# Mutating a minibinder against bacterial phospholipase D

The target is bacterial phospholipase D: MAPATDMPQLVIDAEHFTRVVSQGILQAKLSIDIATADFKAMLVPDGGGRRAVSIVRVLEKLARRGVEIRLLHAGTPSSAALVDLKRALPEKLTIRRCPRLHAKAVIIDCAWMYLGSANLTGAGLGAKGQGRRNFEWGICTTWPALIDGVLEQFNALWEGHRCTDCRRKDICPVPLEEPEL

The starting minibinder is: MSYVDEVVERAKKIAKESKNNDELFKEAGKLAEEVKNKKGVTKEQIKELKEKLRELSEETADYKILIISREIGKI

A model of the two together, with the target as the first chain:
């Protein structure tokens, strides 16, 4: 059996919305693992392009359809987007916080990964227009060794394995803290 | 057959027989907990298990196998 040979593909600026959101998050069938330093209620144009909805509602809908979503962030637990998501938190969606997290990654179905500079925000991964979006660079890949490597790091943080030896407990009052209501 | 091979066969069965995502995640979690609690399982065996599950997923084109591997990776 030949291994899947998938050269990482560069993702530049506006391509982030198309590659990561439209072709990634929105197409998930089993799982989404998100690492983001900042999370905001970015707008996602619908499939027809005539209306936009919040990423909060998109994640909620996917989770209610059975997609397991893990959102690991480094932001403020009381941010409006996280509070809104928690208020309607479906069983399949879980949010945990590590203030030391600065990685930005999106892994779909354990089989596709974005790794780059863009946070889950309107200016990062979102569809903000020319002139308002951030300059963002990253890669996407189906390369198993890279995805498994990032998943290993994600899981170690998610499960609290890095908290035992953490030296920044003074800025982390509740390890793996969920958003406040 | 080795313990790693037994787990791979059970993962194959879970992926084939799960009727929906809820059942898949429930059964994957049960298997992962069993592996976690099994005495004598080494880090090398866990690495071998994950490698074999990735190979199986590629052979079958079945991403449900990868979900099971992810749950085991939480150990």
């Amino acid at each position: 059996m030949a291994p899947a040979t998938d050269m990482p593909q560069l993702v530049i600026d506006a391509e982030h919305f198309t590659r990561v959101v439209s072709q990634g998050i929105l197409q998930a069938k089993l799982s989404i693992d998100i690492a983001t330093a900042d999370f905001k209620a970015m707008l996602v144009p619908d499939g027809g392009g005539r209306r936009a909805v919040s990423i909060v509602r998109v994640l909620e809908k996917l989770a209610r359809r059975g997609v397991e979503i893990r959102l690991l962030h480094a932001g403020t637990p009381s941010s409006a987007a996280l509070v809104d998501l928690k208020r309607a938190l479906p069983e399949k969606l879980t949010i945990r916080r590590c203030p030391r997290l600065h990685a930005k990654a999106v892994i779909i179905d354990c089989a596709w990964m974005y790794l780059g500079s863009a946070n889950l925000t309107g200016a990062g991964l979102g569809a903000k227009g020319q002139g308002r979006r951030n300059f963002e660079w990253g890669i996407c890949t189906t390369w198993p060794a890279l995805i498994d490597g990032v998943l290993e790091q994600f899981n170690a943080l998610w499960e609290g394995h890095r908290c035992t030896d953490c030296r920044r407990k003074d800025i982390c009052p509740v390890p793996l803290e969920e958003p406040e209501l | 057959m080795s313990y790693v091979d037994e787990v791979v066969e059970r993962a194959k069965k879970i992926a084939k027989e799960s009727k929906n995502n809820d059942e898949l995640f429930k059964e994957a979690g049960k298997l992962a907990e069993e592996v976690k609690n099994k005495k004598g399982v080494t880090k090398e065996q866990i690495k071998e298990l994950k490698e074999k599950l990735r190979e199986l997923s590629e052979e079958t084109a079945d991403y449900k196998i990868l979900i099971i591997s992810r749950e085991i990776g939480k150990i």

All structures and binding outcomes here are computed predictions, not measurements.

## E58Y

Binder E58, in helix 3, only grazes target P144. Is a tyrosine here predicted to be better, worse or a tie?

Far worse. The variant has no reliable modelled position on the target. The bulky ring may not fit beside P144, though so faint a contact explains little. The starting design remains the reference, the best design so far.

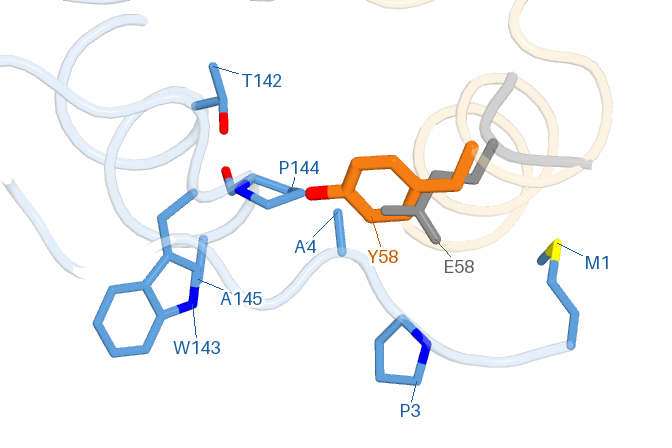
E58Y overlaid on the reference pose, with the old side chain gray, the new one orange, and target residues, including W143, P144 and A145, blue. Here and below, any dashes link polar atoms that lie close in one sampled model; the text counts only contacts that most of the models share.

## Y63K and R64 in place of K64

In binder helix 4, Y63 rests on target A111 and K64 on target L30. Do Y63K and K64R together hurt predicted binding?

No, they help, and this variant becomes the reference. K63 still meets A111, and R64 still meets L30. Lysine may suit the nearby acidic target D109, but neither mutation can be credited alone.

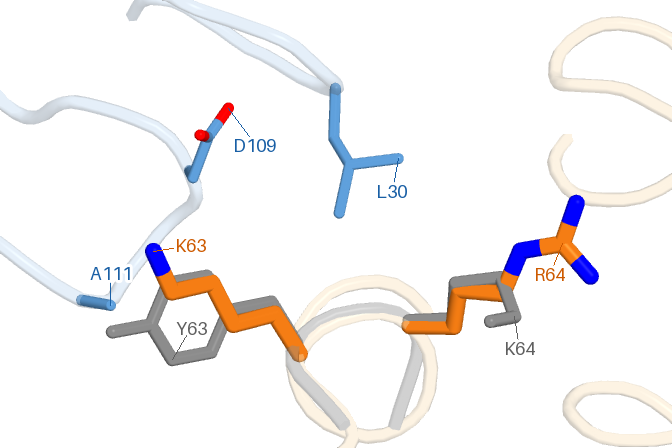
Y63K and K64R beside target L30, D109 and A111.

## D22L

Binder D22, in helix 2, forms a salt bridge with target K92. Would D22L be expected to give a better binder?

No, a far worse one, with no dependable placement on the target. Leucine cannot pair with lysine's charge, so the mutation probably removes an anchor.

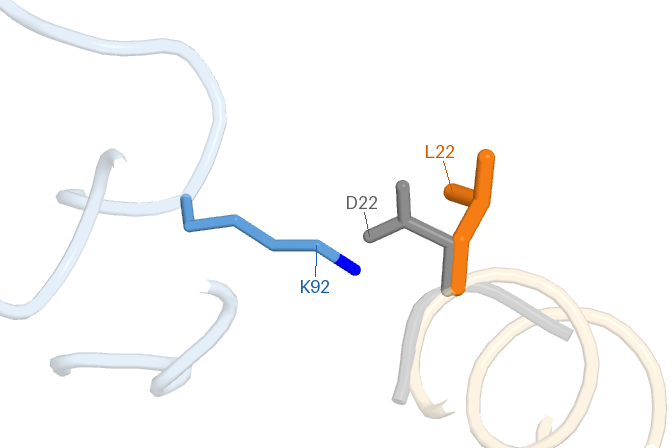
D22L overlaid on the reference pose near target K92.

## F25L

Binder F25, also in helix 2, lies against target E68. What is the predicted binding consequence of F25L?

Decline, and a steep one. How the chains meet becomes uncertain. Leucine is still hydrophobic, which suggests that the ring's size or flat face matters.

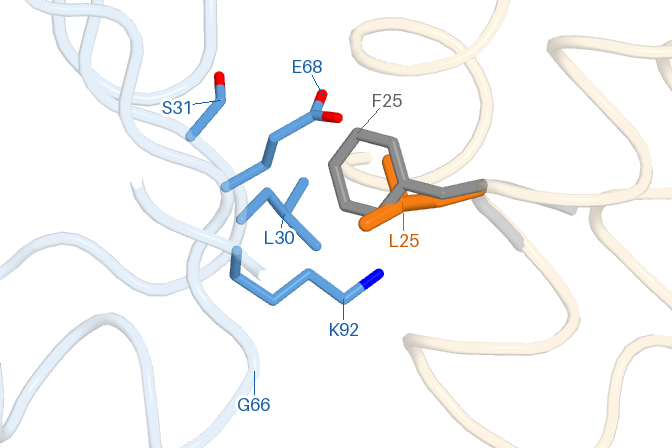
F25L overlaid on the reference pose near target L30, S31 and E68.

## N21Q and R54V

Binder N21 hydrogen-bonds to the backbone of target K29 and G66. Binder R54 bonds to the backbone of target C110, touches P144 and forms a salt bridge with D148. Is changing them to glutamine and valine a predicted improvement or a regression?

A large regression, with no convincing bound arrangement. Glutamine may be too long for asparagine's bonds, and valine cannot make arginine's polar contacts. Either could be responsible.

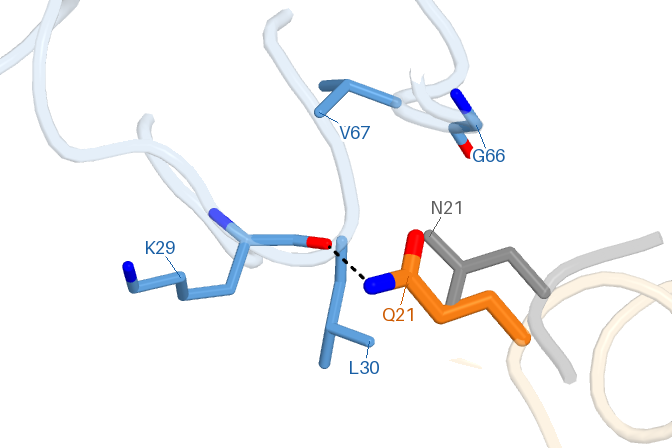
N21Q beside target K29, L30, G66 and V67.

## F25L and R64K

Binder F25 touches target E68, and binder R64 touches target L30. How does predicted binding fare with leucine at 25 and lysine back at 64?

It is severely impaired, and the binder's placement is unresolved. F25L did much the same alone, so R64K need not be to blame.

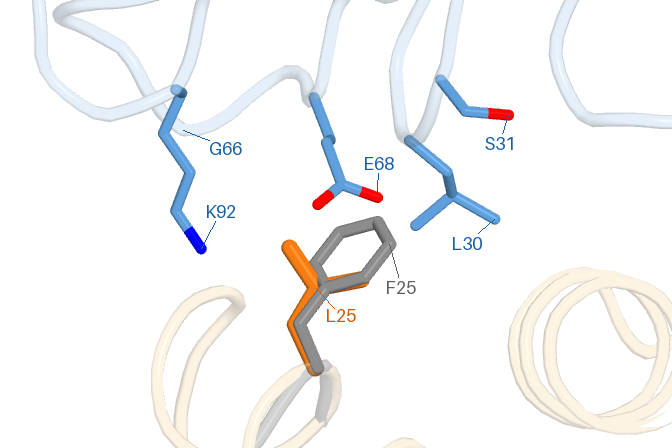
F25L superimposed on the reference pose by target L30 and E68.

## R64A

Alanine trims binder R64, which leans on target L30, to a methyl group. Is the prediction better, worse or a tie?

Worse. A64 hardly reaches L30, suggesting that arginine's long carbon stem provides useful packing in this reference.

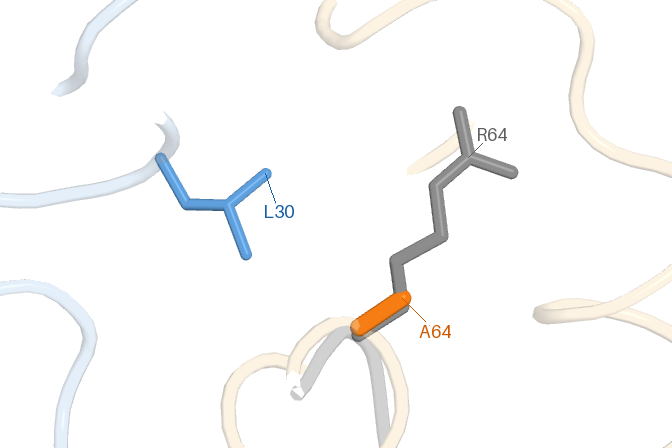
R64A beside target L30.

## R70F

Binder R70 forms salt bridges with target D33 and E68 while lying against C110 and the target's own R70. Does phenylalanine here hurt predicted binding?

Yes, badly, and no trustworthy complex emerges. Losing the salt bridges probably costs much more than is gained by relieving repulsion between the arginines.

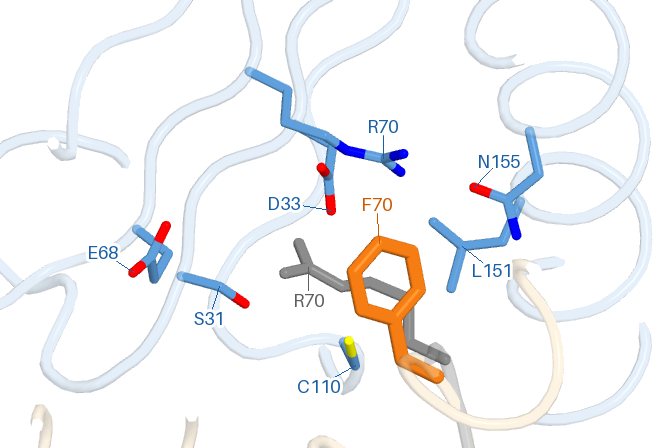
R70F among target D33, E68, R70 and C110.

## N21Y

Binder N21 nestles against target G66 and bonds to the backbone there and at K29. Should N21Y give a better binder?

No, the prediction is far worse, with no clear docking position. Tyrosine likely cannot fit where the small amide meets the backbone.

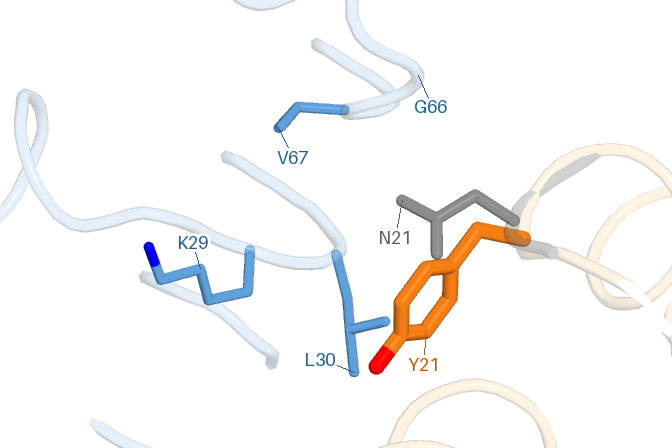
N21Y overlaid on the reference pose near target K29 and G66.

## E58K and K74E

Binder E58 brushes target P144, while binder K74 touches target E159 and sits near the positive target R70. What verdict describes the predicted effect of reversing both binder charges?

Decline, by a wide margin. K58 makes no lasting contact. E74 gains a salt bridge with target R70 but faces the negative E159. Elsewhere, binder R70 loses its bridge to target E68, and binder R64 leaves target L30. The new pairing may upset the surrounding charge network, though the mutations' effects cannot be separated.

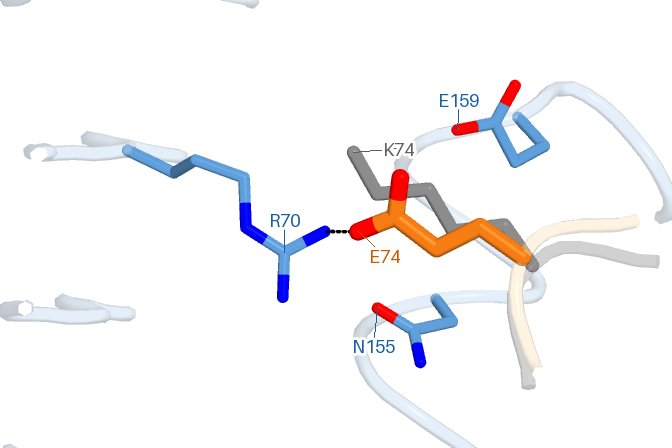
K74E beside target R70, N155 and E159.

## G73A

Binder G73 makes only glancing contact with target N155. Is adding a methyl group a predicted improvement or a regression?

A regression. A73 still scarcely meets N155, and binder K74 loses its packing against target E159. The methyl may nudge the end of the helix out of place.

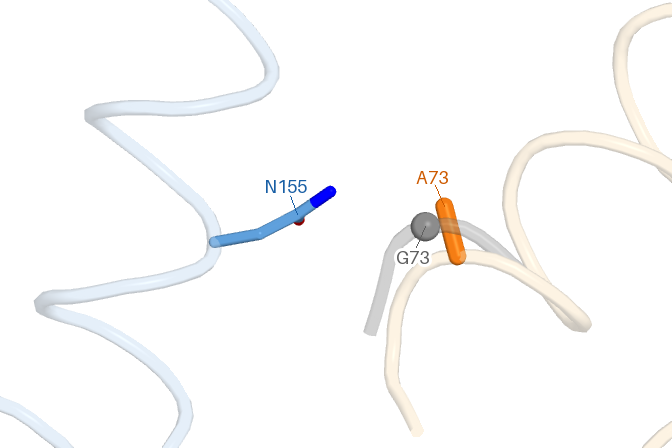
G73A beside target N155.

## F25M

Methionine puts a flexible chain where the ring of binder F25 meets target E68. What happens to modelled binding?

It is greatly impaired, leaving the complex ill-defined. As with leucine, hydrophobicity alone seems unable to replace the ring.

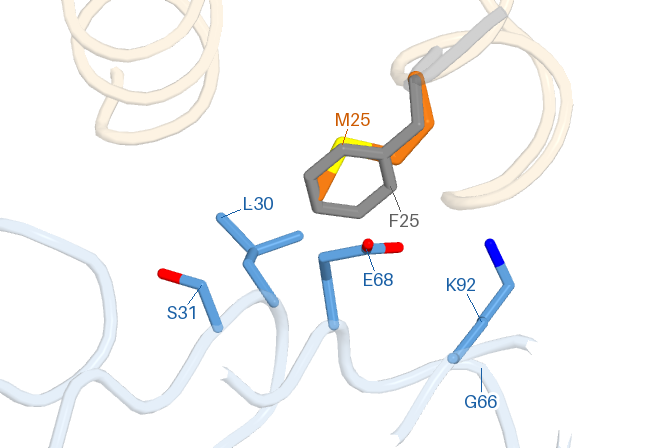
F25M near target L30, S31 and E68.

## S69N

Binder S69, in helix 4, has no consistent contact with the target. Is asparagine predicted to be better, worse or a tie?

Better, and S69N joins the reference. N69 hydrogen-bonds to target D148, probably thanks to its longer reach. Binder K50 gains a salt bridge to D148, binder R54 packs against that same aspartate, and binder F25 picks up target L30. These gains apparently outweigh the loss of R54's bond to target C110 and of binder R64's contact with L30.

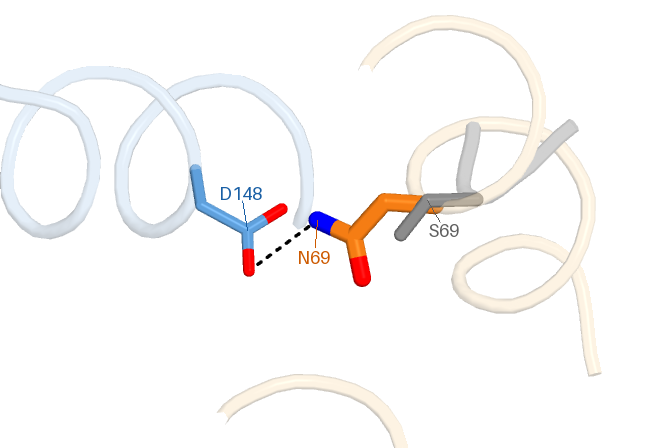
S69N beside target D148.

## K63H

In this reference, binder K63 rests on target A111 and D109, forming a salt bridge with the latter. Does histidine hurt predicted binding?

Yes, it suffers. H63 keeps A111 but loses D109, although binder R64 regains target L30. Shorter and mostly uncharged, histidine is probably a poorer partner for aspartate.

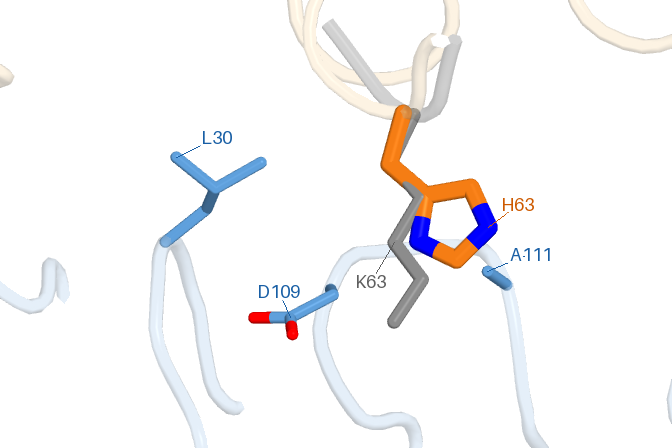
K63H beside target L30, D109 and A111.

## F25R and R70E

Binder F25 now lies against target L30 and E68, while binder R70 pairs with target D33 and E68. Would arginine at 25 and glutamate at 70 give a better predicted binder?

No, a far worse one that cannot be placed with any certainty. E70 would likely repel the target's acids, and R25 gives up the ring, so either mutation could be enough.

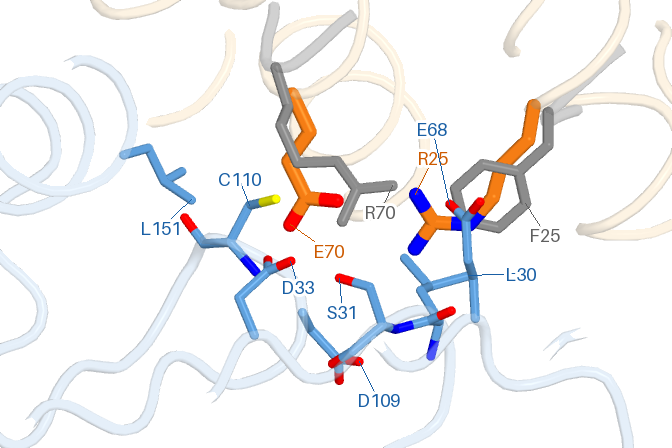
R70E and F25R overlaid on the reference pose near target L30, D33 and E68.

## R54L

Binder R54 contacts target P144, A145 and D148, with a salt bridge to D148. What does leucine do to predicted binding?

Improvement, so R54L is carried forward. L54 packs against P144 and D148 without the bridge. Leucine plausibly suits the nonpolar proline ring, while binder K50 and N69 already give D148 polar partners. The earlier R54V variant is no contradiction: it had a shorter side chain, carried N21Q and lacked N69.

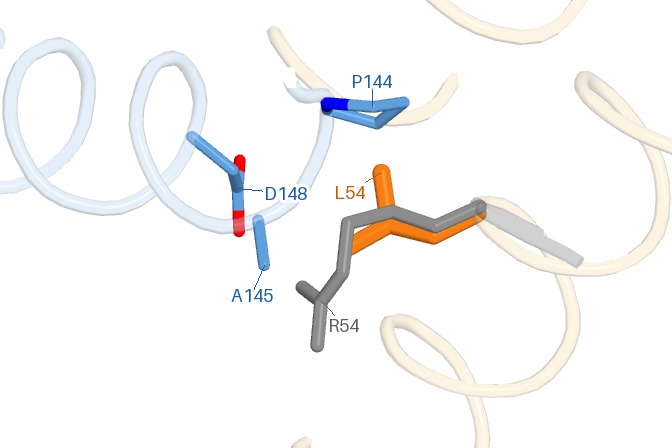
R54L beside target P144, A145 and D148.

## F25L and K74L

Binder F25 touches target L30 and E68, and binder K74 touches target E159 near target R70. Is leucine at both positions a predicted improvement or a regression?

A large regression. L25 keeps E68 but loses L30, while L74 lies against target N155 and E159. Binder N21 shifts a backbone bond from target K29 to L30, and binder R70 stops packing against target R70. F25L is the likelier cause given its result alone, but K74L's share is unknown.

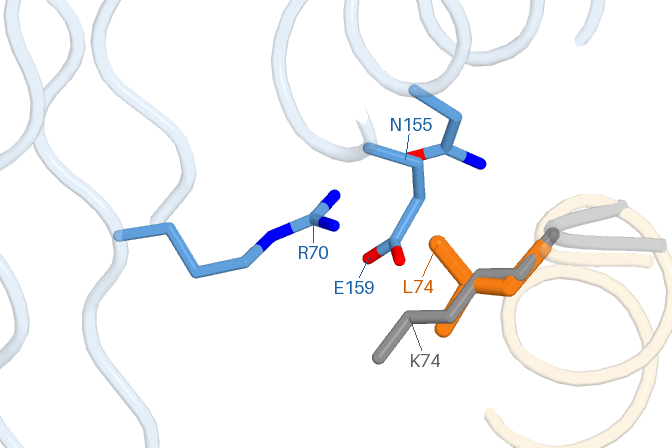
K74L beside target R70, N155 and E159.

## What this target wants from a binder

The best design carries R54L, Y63K, K64R and S69N. Its modelled interface is confident, and it is predicted to bind far better than the start.

Its sequence is: MSYVDEVVERAKKIAKESKNNDELFKEAGKLAEEVKNKKGVTKEQIKELKEKLLELSEETADKRILIINREIGKI

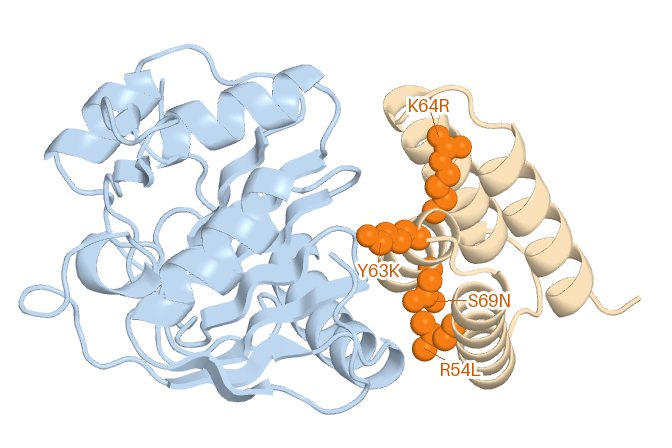
The final complex, with the target pale blue, the binder pale orange and the side chains changed by R54L, Y63K, K64R and S69N as orange spheres.

On binder helix 2, the predictions favor a small amide at 21 for the backbone of target K29 and G66, an acid at 22 for target K92, and phenylalanine at 25 against target L30 and E68. On helix 3, they favor leucine at 54 against target P144, in a design where binder K50 pairs with target D148 and E152.

On helix 4, they favor arginine at 70 for target D33 and E68, lysine at 63 for target D109, and asparagine at 69 for target D148. Binder L66 and I67, never mutated, add hydrophobic packing against target C110, A111 and L30. Arginine beats alanine at 64, though it has no steady contact in the final complex.

The predictions argue against tyrosine at binder positions 21 and 58, alanine at 73, hydrophobic replacements for D22 and R70, nonaromatic side chains at 25, and reversing the charges at 58 and 74 together.